# A helical minibinder against excinuclease ABC subunit C

A protein surface that mixes greasy side chains with charged ones asks two things of a partner: to shield the nonpolar parts from water, and to leave the charges solvated or paired. The largely helical site studied here, on bacterial excinuclease ABC subunit C, posed that problem to an 81-residue minibinder with three helices. All structures and outcomes below were computed, and none was measured.

Target sequence, possibly one domain of the protein: MQRSVNISQPEKSVSDNQRHPLLSDNDINTILVNGAQMSLSKLKRARSFNARIYYYAEIGVYLEVSLSRGAGITDATREQLQQIHKDATHIHMNANKRLALKS

Starting binder: SASAARRRRQVRRLREALRRMLQSEEERGYAFLILFEELIAGAETEEEYERKKKETEKYSRIYLETQKKIARRLLRRLDRN

Folding the sequences together gives this model.
């Protein structure tokens, strides 16, 4: 009998002082989603317009890279990045509406 | 090997995507301005509208320049491998 689920344990992460390119030993789909999730978290904590612009732009870059065909990026990854970008857009716009209310 | 060839193709496609971003500045700037249209629609005077419009256009440029900096940084990382 075999288990149909092969969710690997996270203990095999890159653990040394090696360089960290976009195509390290980790899967490109994982790299893009994790990067965008980190940027979204930083966007949520950002306390200035310039910081929000930076993290919003960063998520946009990850999403655009994910639209590349033939790079091993899956449709599931594109959908995740689209949702992350949509969430980031809502957070960014709501923060800017609060600035308008101060007038 | 098949694994190495696949990785090389993936890197090439990622480089192409990043270079395309550097070439499509105007289209991305327009999309950003649309997101800010609601802010300028709340202006009560023509003077306030013009000021908010100018600020939105400035922020659109900052957004695009930031994306270019990020894309160039990622290209340099890909070139080192």
């Amino acid at each position: 009998m075999q288990r149909s689920v092969n969710i690997s344990q996270p203990e095999k992460s890159v653990s040394d002082n090696q360089r960290h390119p976009l195509l390290s030993d980790n899967d490109i789909n994982t790299i893009l989603v994790n990067g965008a999730q980190m940027s979204l978290s930083k966007l949520k904590r950002a306390r200035s317009f310039n910081a929000r612009i930076y993290y919003y732009a960063e998520i946009g870059v990850y999403l655009e890279v994910s639209l590349s065909r033939g790079a091993g990026i899956t449709d599931a990854t594109r959908e995740q990045l689209q949702q992350i970008h949509k969430d980031a857009t809502h957070i960014h716009m709501n923060a800017n509406k609060r600035l308008a209310l101060k007038s | 090997s098949a694994s190495a060839a696949r990785r090389r193709r993936q890197v090439r496609r990622l480089r192409e995507a990043l270079r395309r971003m550097l070439q499509s500045e105007e289209e991305r700037g327009y999309a950003f301005l649309i997101l800010f249209e609601e802010l300028i629609a709340g202006a009560e005077t023509e003077e306030e509208y013009e000021r908010k419009k100018k600020e939105t256009e400035k922020y659109s440029r900052i957004y695009l320049e930031t994306q270019k900096k990020i894309a160039r940084r990622l290209l340099r990382r890909l070139d080192r491998n």

Each candidate carried one substitution and was compared with the best design so far, initially the starting binder.

## Helix 1 and positions on helices 2 and 3

Glu48Lys, in the binder's helix 3, ranked worse. Neither side chain made steady contact with the target, so the contacts did not explain the cost of reversing this charge.

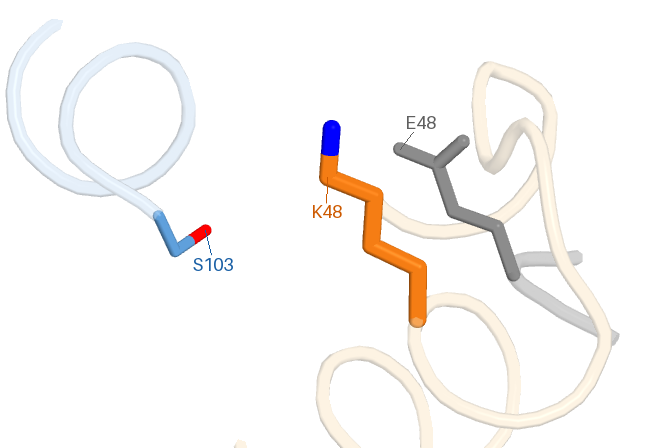
Glu48Lys is shown with target Ser103, with the old side chain in gray, the new one in orange and the target's residues in blue. Throughout, dashed lines are the polar contacts of just the one model drawn; the text goes by what most predictions agree on, which may be fewer bonds.

Leu18Ala was expected to hurt badly. In helix 1, the leucine had packed against target Val65, whereas the alanine variant could not be placed with confidence. A methyl group was probably too short to reach the valine.

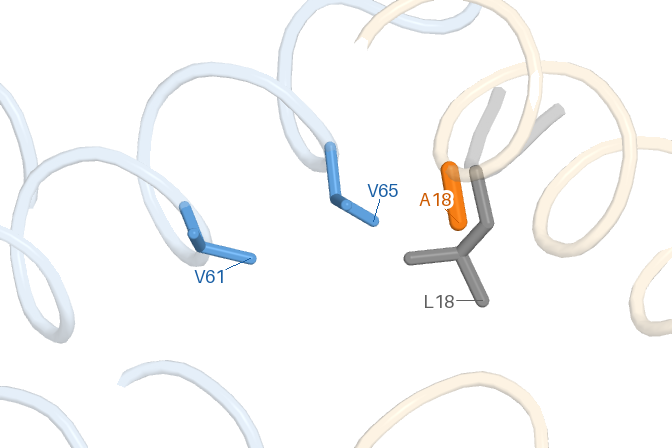
Leu18Ala is shown with target Val61 and Val65.

The predicted effect of Arg20Gln was negative. This helix 1 arginine had no lasting partner on the target, yet replacing it left the docking uncertain. No lost contact accounted for the result.

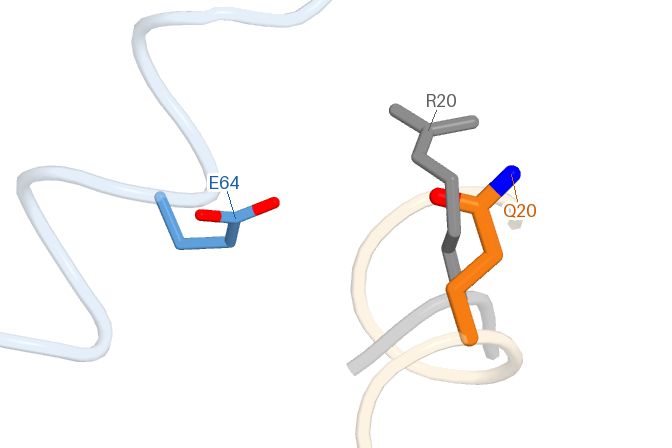
Arg20Gln is shown near target Glu64, with the variant laid onto the earlier design's pose.

Phe32Met left the ranking essentially unchanged. The helix 2 phenylalanine had rested on target Tyr56, while methionine found no steady contact. Binder Val11 also lost its packing on target Leu23, as did binder Arg28 on target Glu64. These contacts seemed to matter little, but the substitution offered no gain and was not kept.

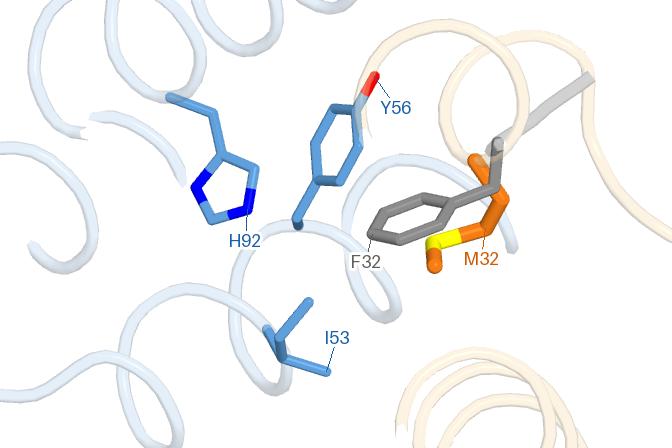
Phe32Met is shown with target Ile53, Tyr56 and His92.

Leu14Ala ranked far worse. The helix 1 leucine had packed on target Leu23, and with alanine no reliable binding geometry emerged. As at position 18, trimming the side chain probably removed useful nonpolar surface.

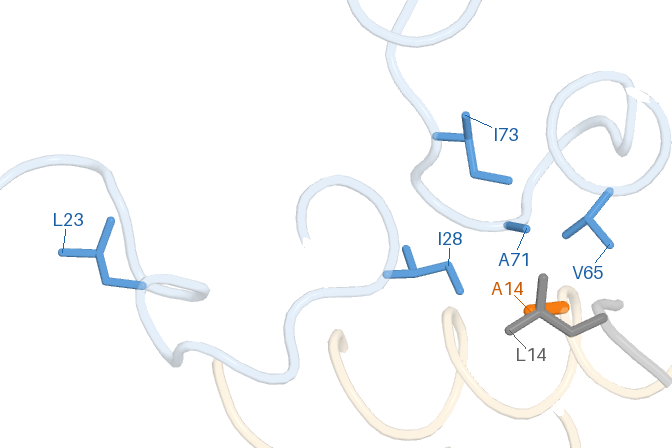
Leu14Ala is shown with target Leu23, Ile28, Val65, Ala71 and Ile73.

For Met21Glu, the predicted effect was strongly negative. From helix 1, the methionine had lain across target Val61 and Glu64, and the variant had no dependable pose. A carboxylate here would plausibly lose water beside the valine and be repelled by the glutamate.

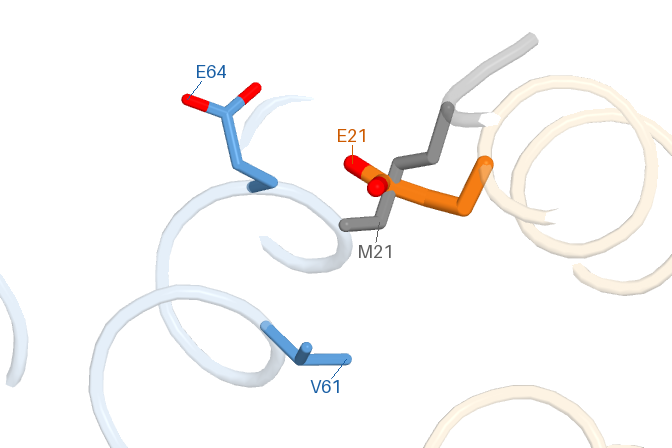
Met21Glu is shown with target Val61 and Glu64.

Leu18Met also ranked much worse. The complex became uncertain once methionine replaced the leucine on target Val65, even though the position stayed hydrophobic. Taken with the alanine result, this suggested that leucine's branched shape mattered, either against the target or within the binder's own fold.

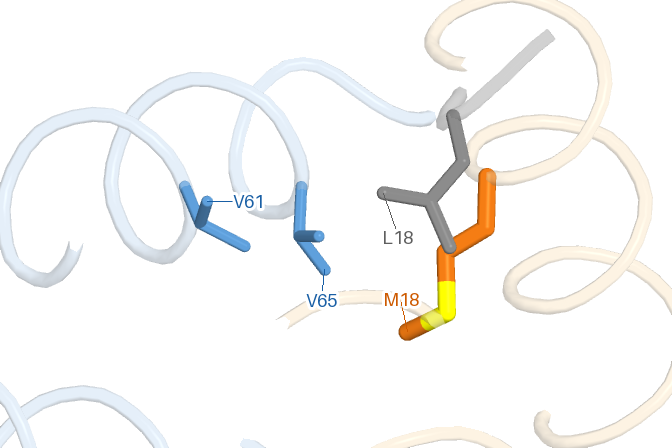
Leu18Met is shown with target Val61 and Val65.

## The C-terminal stretch and the flanking helices

Arg80His made no appreciable difference to the ranking. Near the end of helix 3, the arginine had sat close to the like charge of target Arg19, while histidine made no steady contact. Binder Asn81 gained packing on target Leu23 as binder Val11 lost it. Any repulsion had probably been mild, and the substitution was set aside.

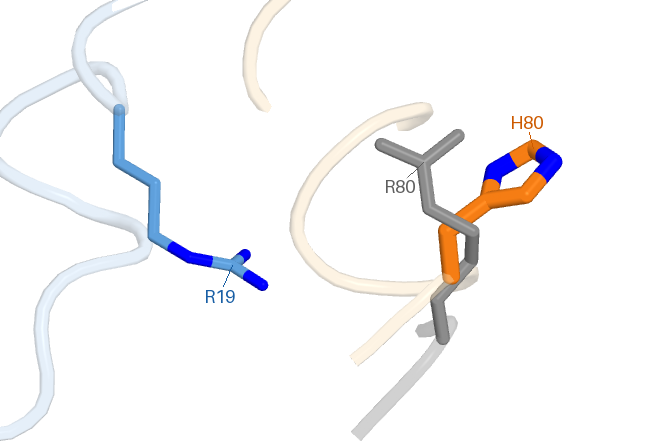
Arg80His is shown with target Arg19.

Leu74Asn was expected to hurt severely. This helix 3 leucine had packed against target Leu22, and the asparagine variant had no well-defined placement. A polar amide is a poor match for an aliphatic neighbor, and asparagine also tends to weaken helices.

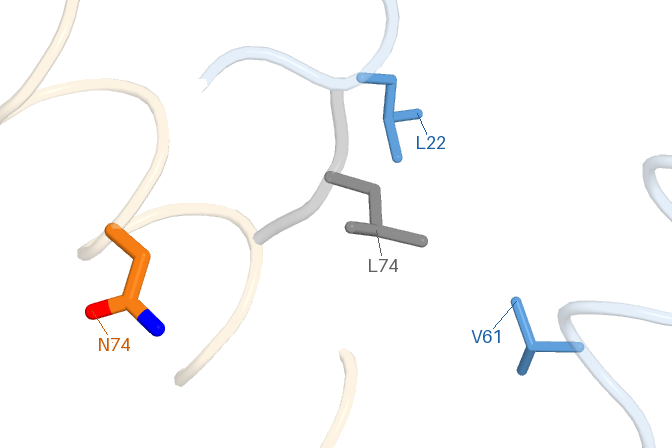
Leu74Asn is shown with target Leu22 and Val61, with the variant laid onto the earlier design's pose.

Glu38Arg ranked worse. The helix 2 glutamate had no steady target contact, and with arginine the pose became doubtful. The contacts left this unexplained.

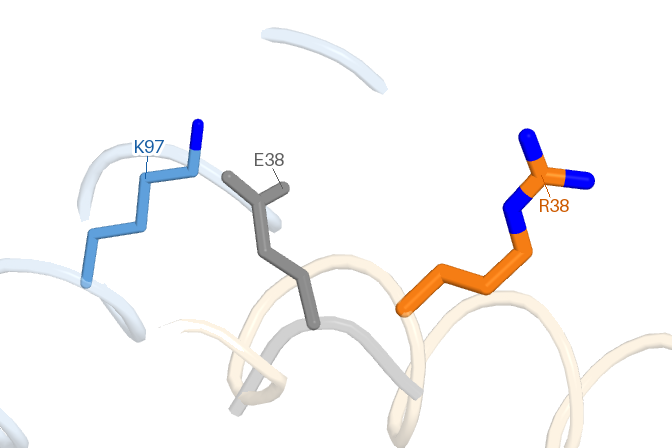
Glu38Arg is shown near target Lys97, with the variant laid onto the earlier design's pose.

Asn81Phe was predicted to be about neutral. The binder's terminal asparagine had touched target Pro21, but the phenylalanine settled on nothing. Elsewhere, binder Gln67 gained a hydrogen bond to the backbone of target Ala57, and binder Val11 lost target Leu23. A loose chain end may hold a ring too poorly to use it, and the asparagine stayed.

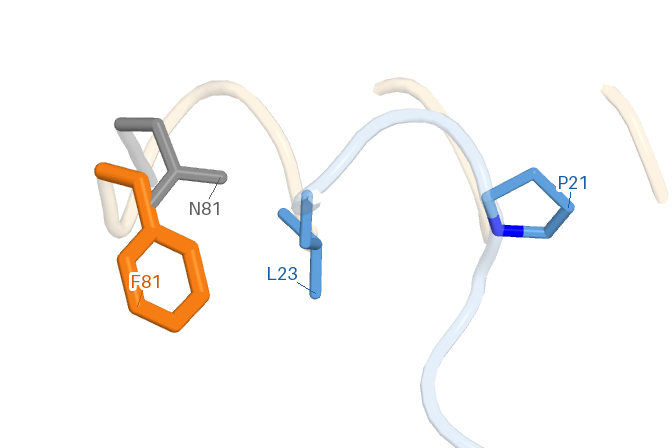
Asn81Phe is shown with target Pro21 and Leu23.

With Ile70Tyr, the predicted effect was negative. The helix 3 isoleucine had nestled among target Tyr54, Ala57, Glu58 and Val61, whereas the tyrosine variant could not be docked confidently. The larger, rigid ring probably overfilled that space.

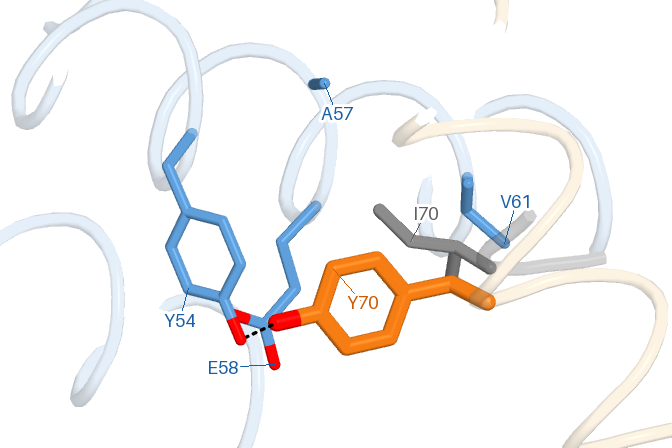
Ile70Tyr is shown with target Tyr54, Ala57, Glu58 and Val61.

Leu74Ser ranked worse, though less drastically than the asparagine had. Again the leucine on target Leu22 was removed, and again the pose was uncertain. Both polar replacements pointed to a need for nonpolar bulk here.

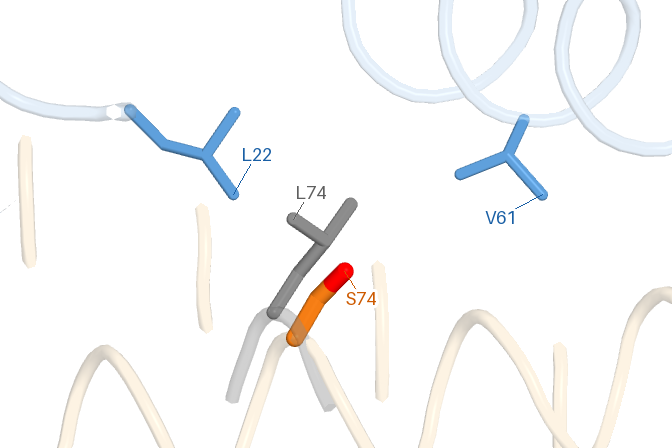
Leu74Ser is shown with target Leu22 and Val61.

Arg77Tyr was expected to hurt. The helix 3 arginine had only grazed target His20, Pro21 and Leu22, while tyrosine packed on target Leu23 and hydrogen-bonded to the backbone of target Ser24. However, the binder shifted, losing the packing of its Val11 on target Leu23 and its Arg28 on target Glu64. The new local contacts may have come at the expense of the overall fit.

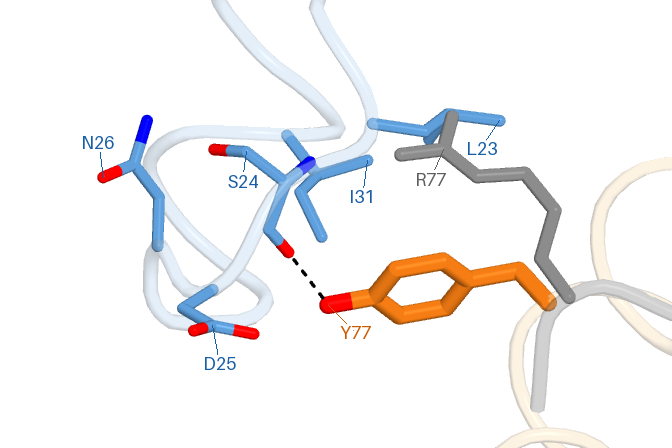
Arg77Tyr is shown with target Leu23, Ser24, Asp25, Asn26 and Ile31, with the old binder laid onto the new pose.

Leu14Tyr ranked worse, by a smaller margin than alanine at this position. With tyrosine replacing the leucine on target Leu23, the binding mode was unresolved. Since smaller and larger residues both fell short, the position appeared to suit a medium aliphatic side chain. The starting binder remained the best design so far.

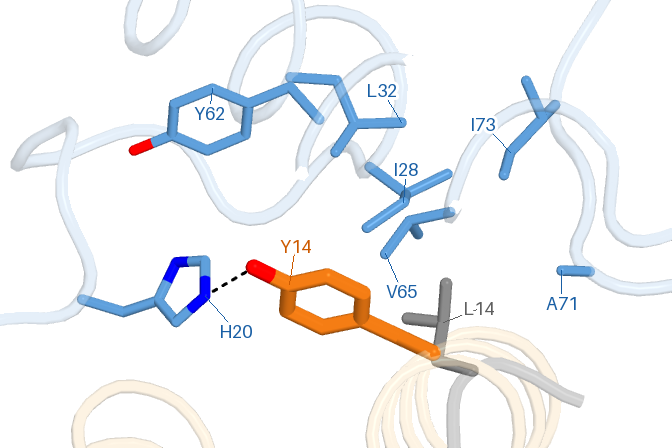
Leu14Tyr is shown with target His20, Ile28, Leu32, Tyr62, Val65, Ala71 and Ile73.

## The target helix from Tyr56 to Val65

Gln67Arg ranked far better and became the best design so far. In helix 3, the glutamine had packed on target Ala57 and Val61, and the arginine retained only Val61. The binder moved, so that its Met21 gained target Val65 and its Arg28 lost its packing on target Glu64. A positive charge near Glu64 may have favored the new placement, although no steady salt bridge from Arg67 appeared in this candidate.

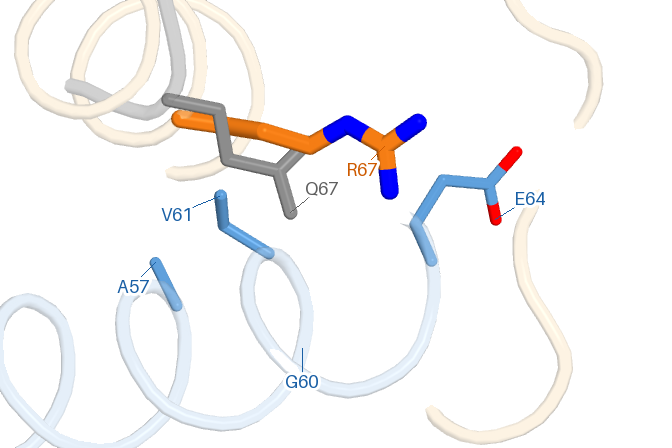
Gln67Arg is shown with target Ala57, Gly60, Val61 and Glu64.

Leu35Phe, added on top of Gln67Arg, was expected to help and was carried forward. In the Arg67 design, this helix 2 leucine had packed on target Met93. Phenylalanine kept that contact and also reached target Tyr56, probably because its broad ring could span both.

The pose shifted again. Binder Lys58 gained a hydrogen bond to target Asn50, and binder Tyr59 traded target Phe49 for Tyr56 and Ala57. Binder Met21 lost target Val61, and binder Tyr63 lost target Ile53. The benefit may therefore have come partly from this wider rearrangement.

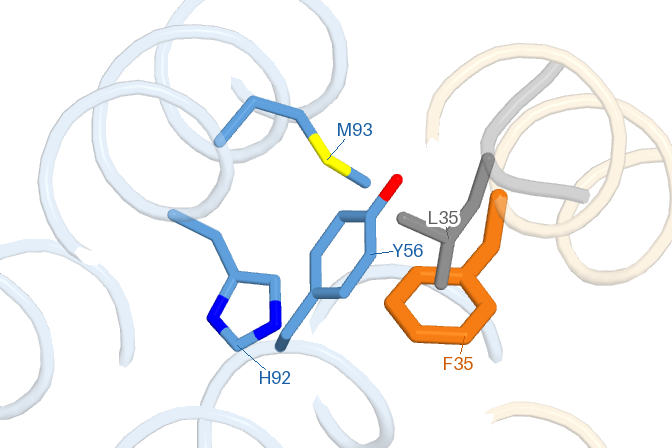
Leu35Phe is shown with target Tyr56, His92 and Met93, with the old binder laid onto the new pose.

## The interface as a whole

The best design overall combined Gln67Arg and Leu35Phe. It ranked far better than the start, and its interface was predicted with confidence.

Final binder: SASAARRRRQVRRLREALRRMLQSEEERGYAFLIFFEELIAGAETEEEYERKKKETEKYSRIYLETRKKIARRLLRRLDRN

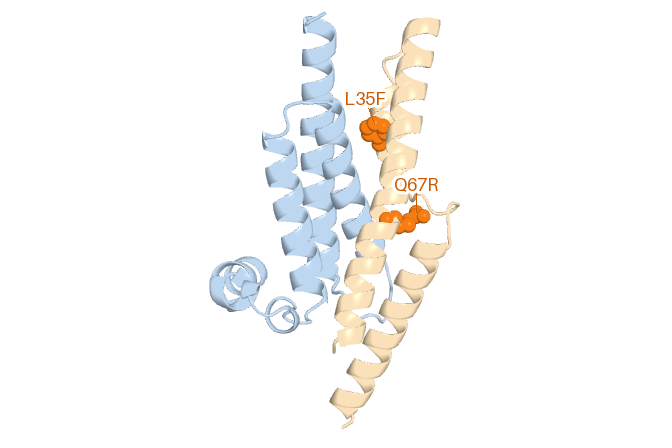
The whole final complex is shown with the target in pale blue, the binder in pale orange and the side chains that differ from the start as orange spheres.

The predictions favored close-fitting nonpolar side chains at binder Leu14, Leu18, Met21, Ile70 and Leu74. In the final model, Leu14 lay on target Ile28 and Ala71, while Leu18, Met21 and Leu74 converged on target Val65. Ile70 packed against target Glu58, Val61 and Tyr62.

They also favored an aromatic ring at binder position 35, against target Tyr56 and Met93, and arginine at 67, which formed a salt bridge with target Glu64 in the final model. Binder Tyr59, Ile62, Tyr63 and Thr66 lined the same target helix, and binder Lys69 paired with target Glu58, though none of these was varied.

The substitutions to avoid, by these predictions, were alanine at binder position 14 or 18, methionine at 18, glutamate at 21, small polar residues at 74, and tyrosine at 14, 70 or 77. Binder Arg20, Glu38 and Glu48 were best left alone despite having no steady target contacts at the start, while the changes tried at 32, 80 and 81 made little predicted difference.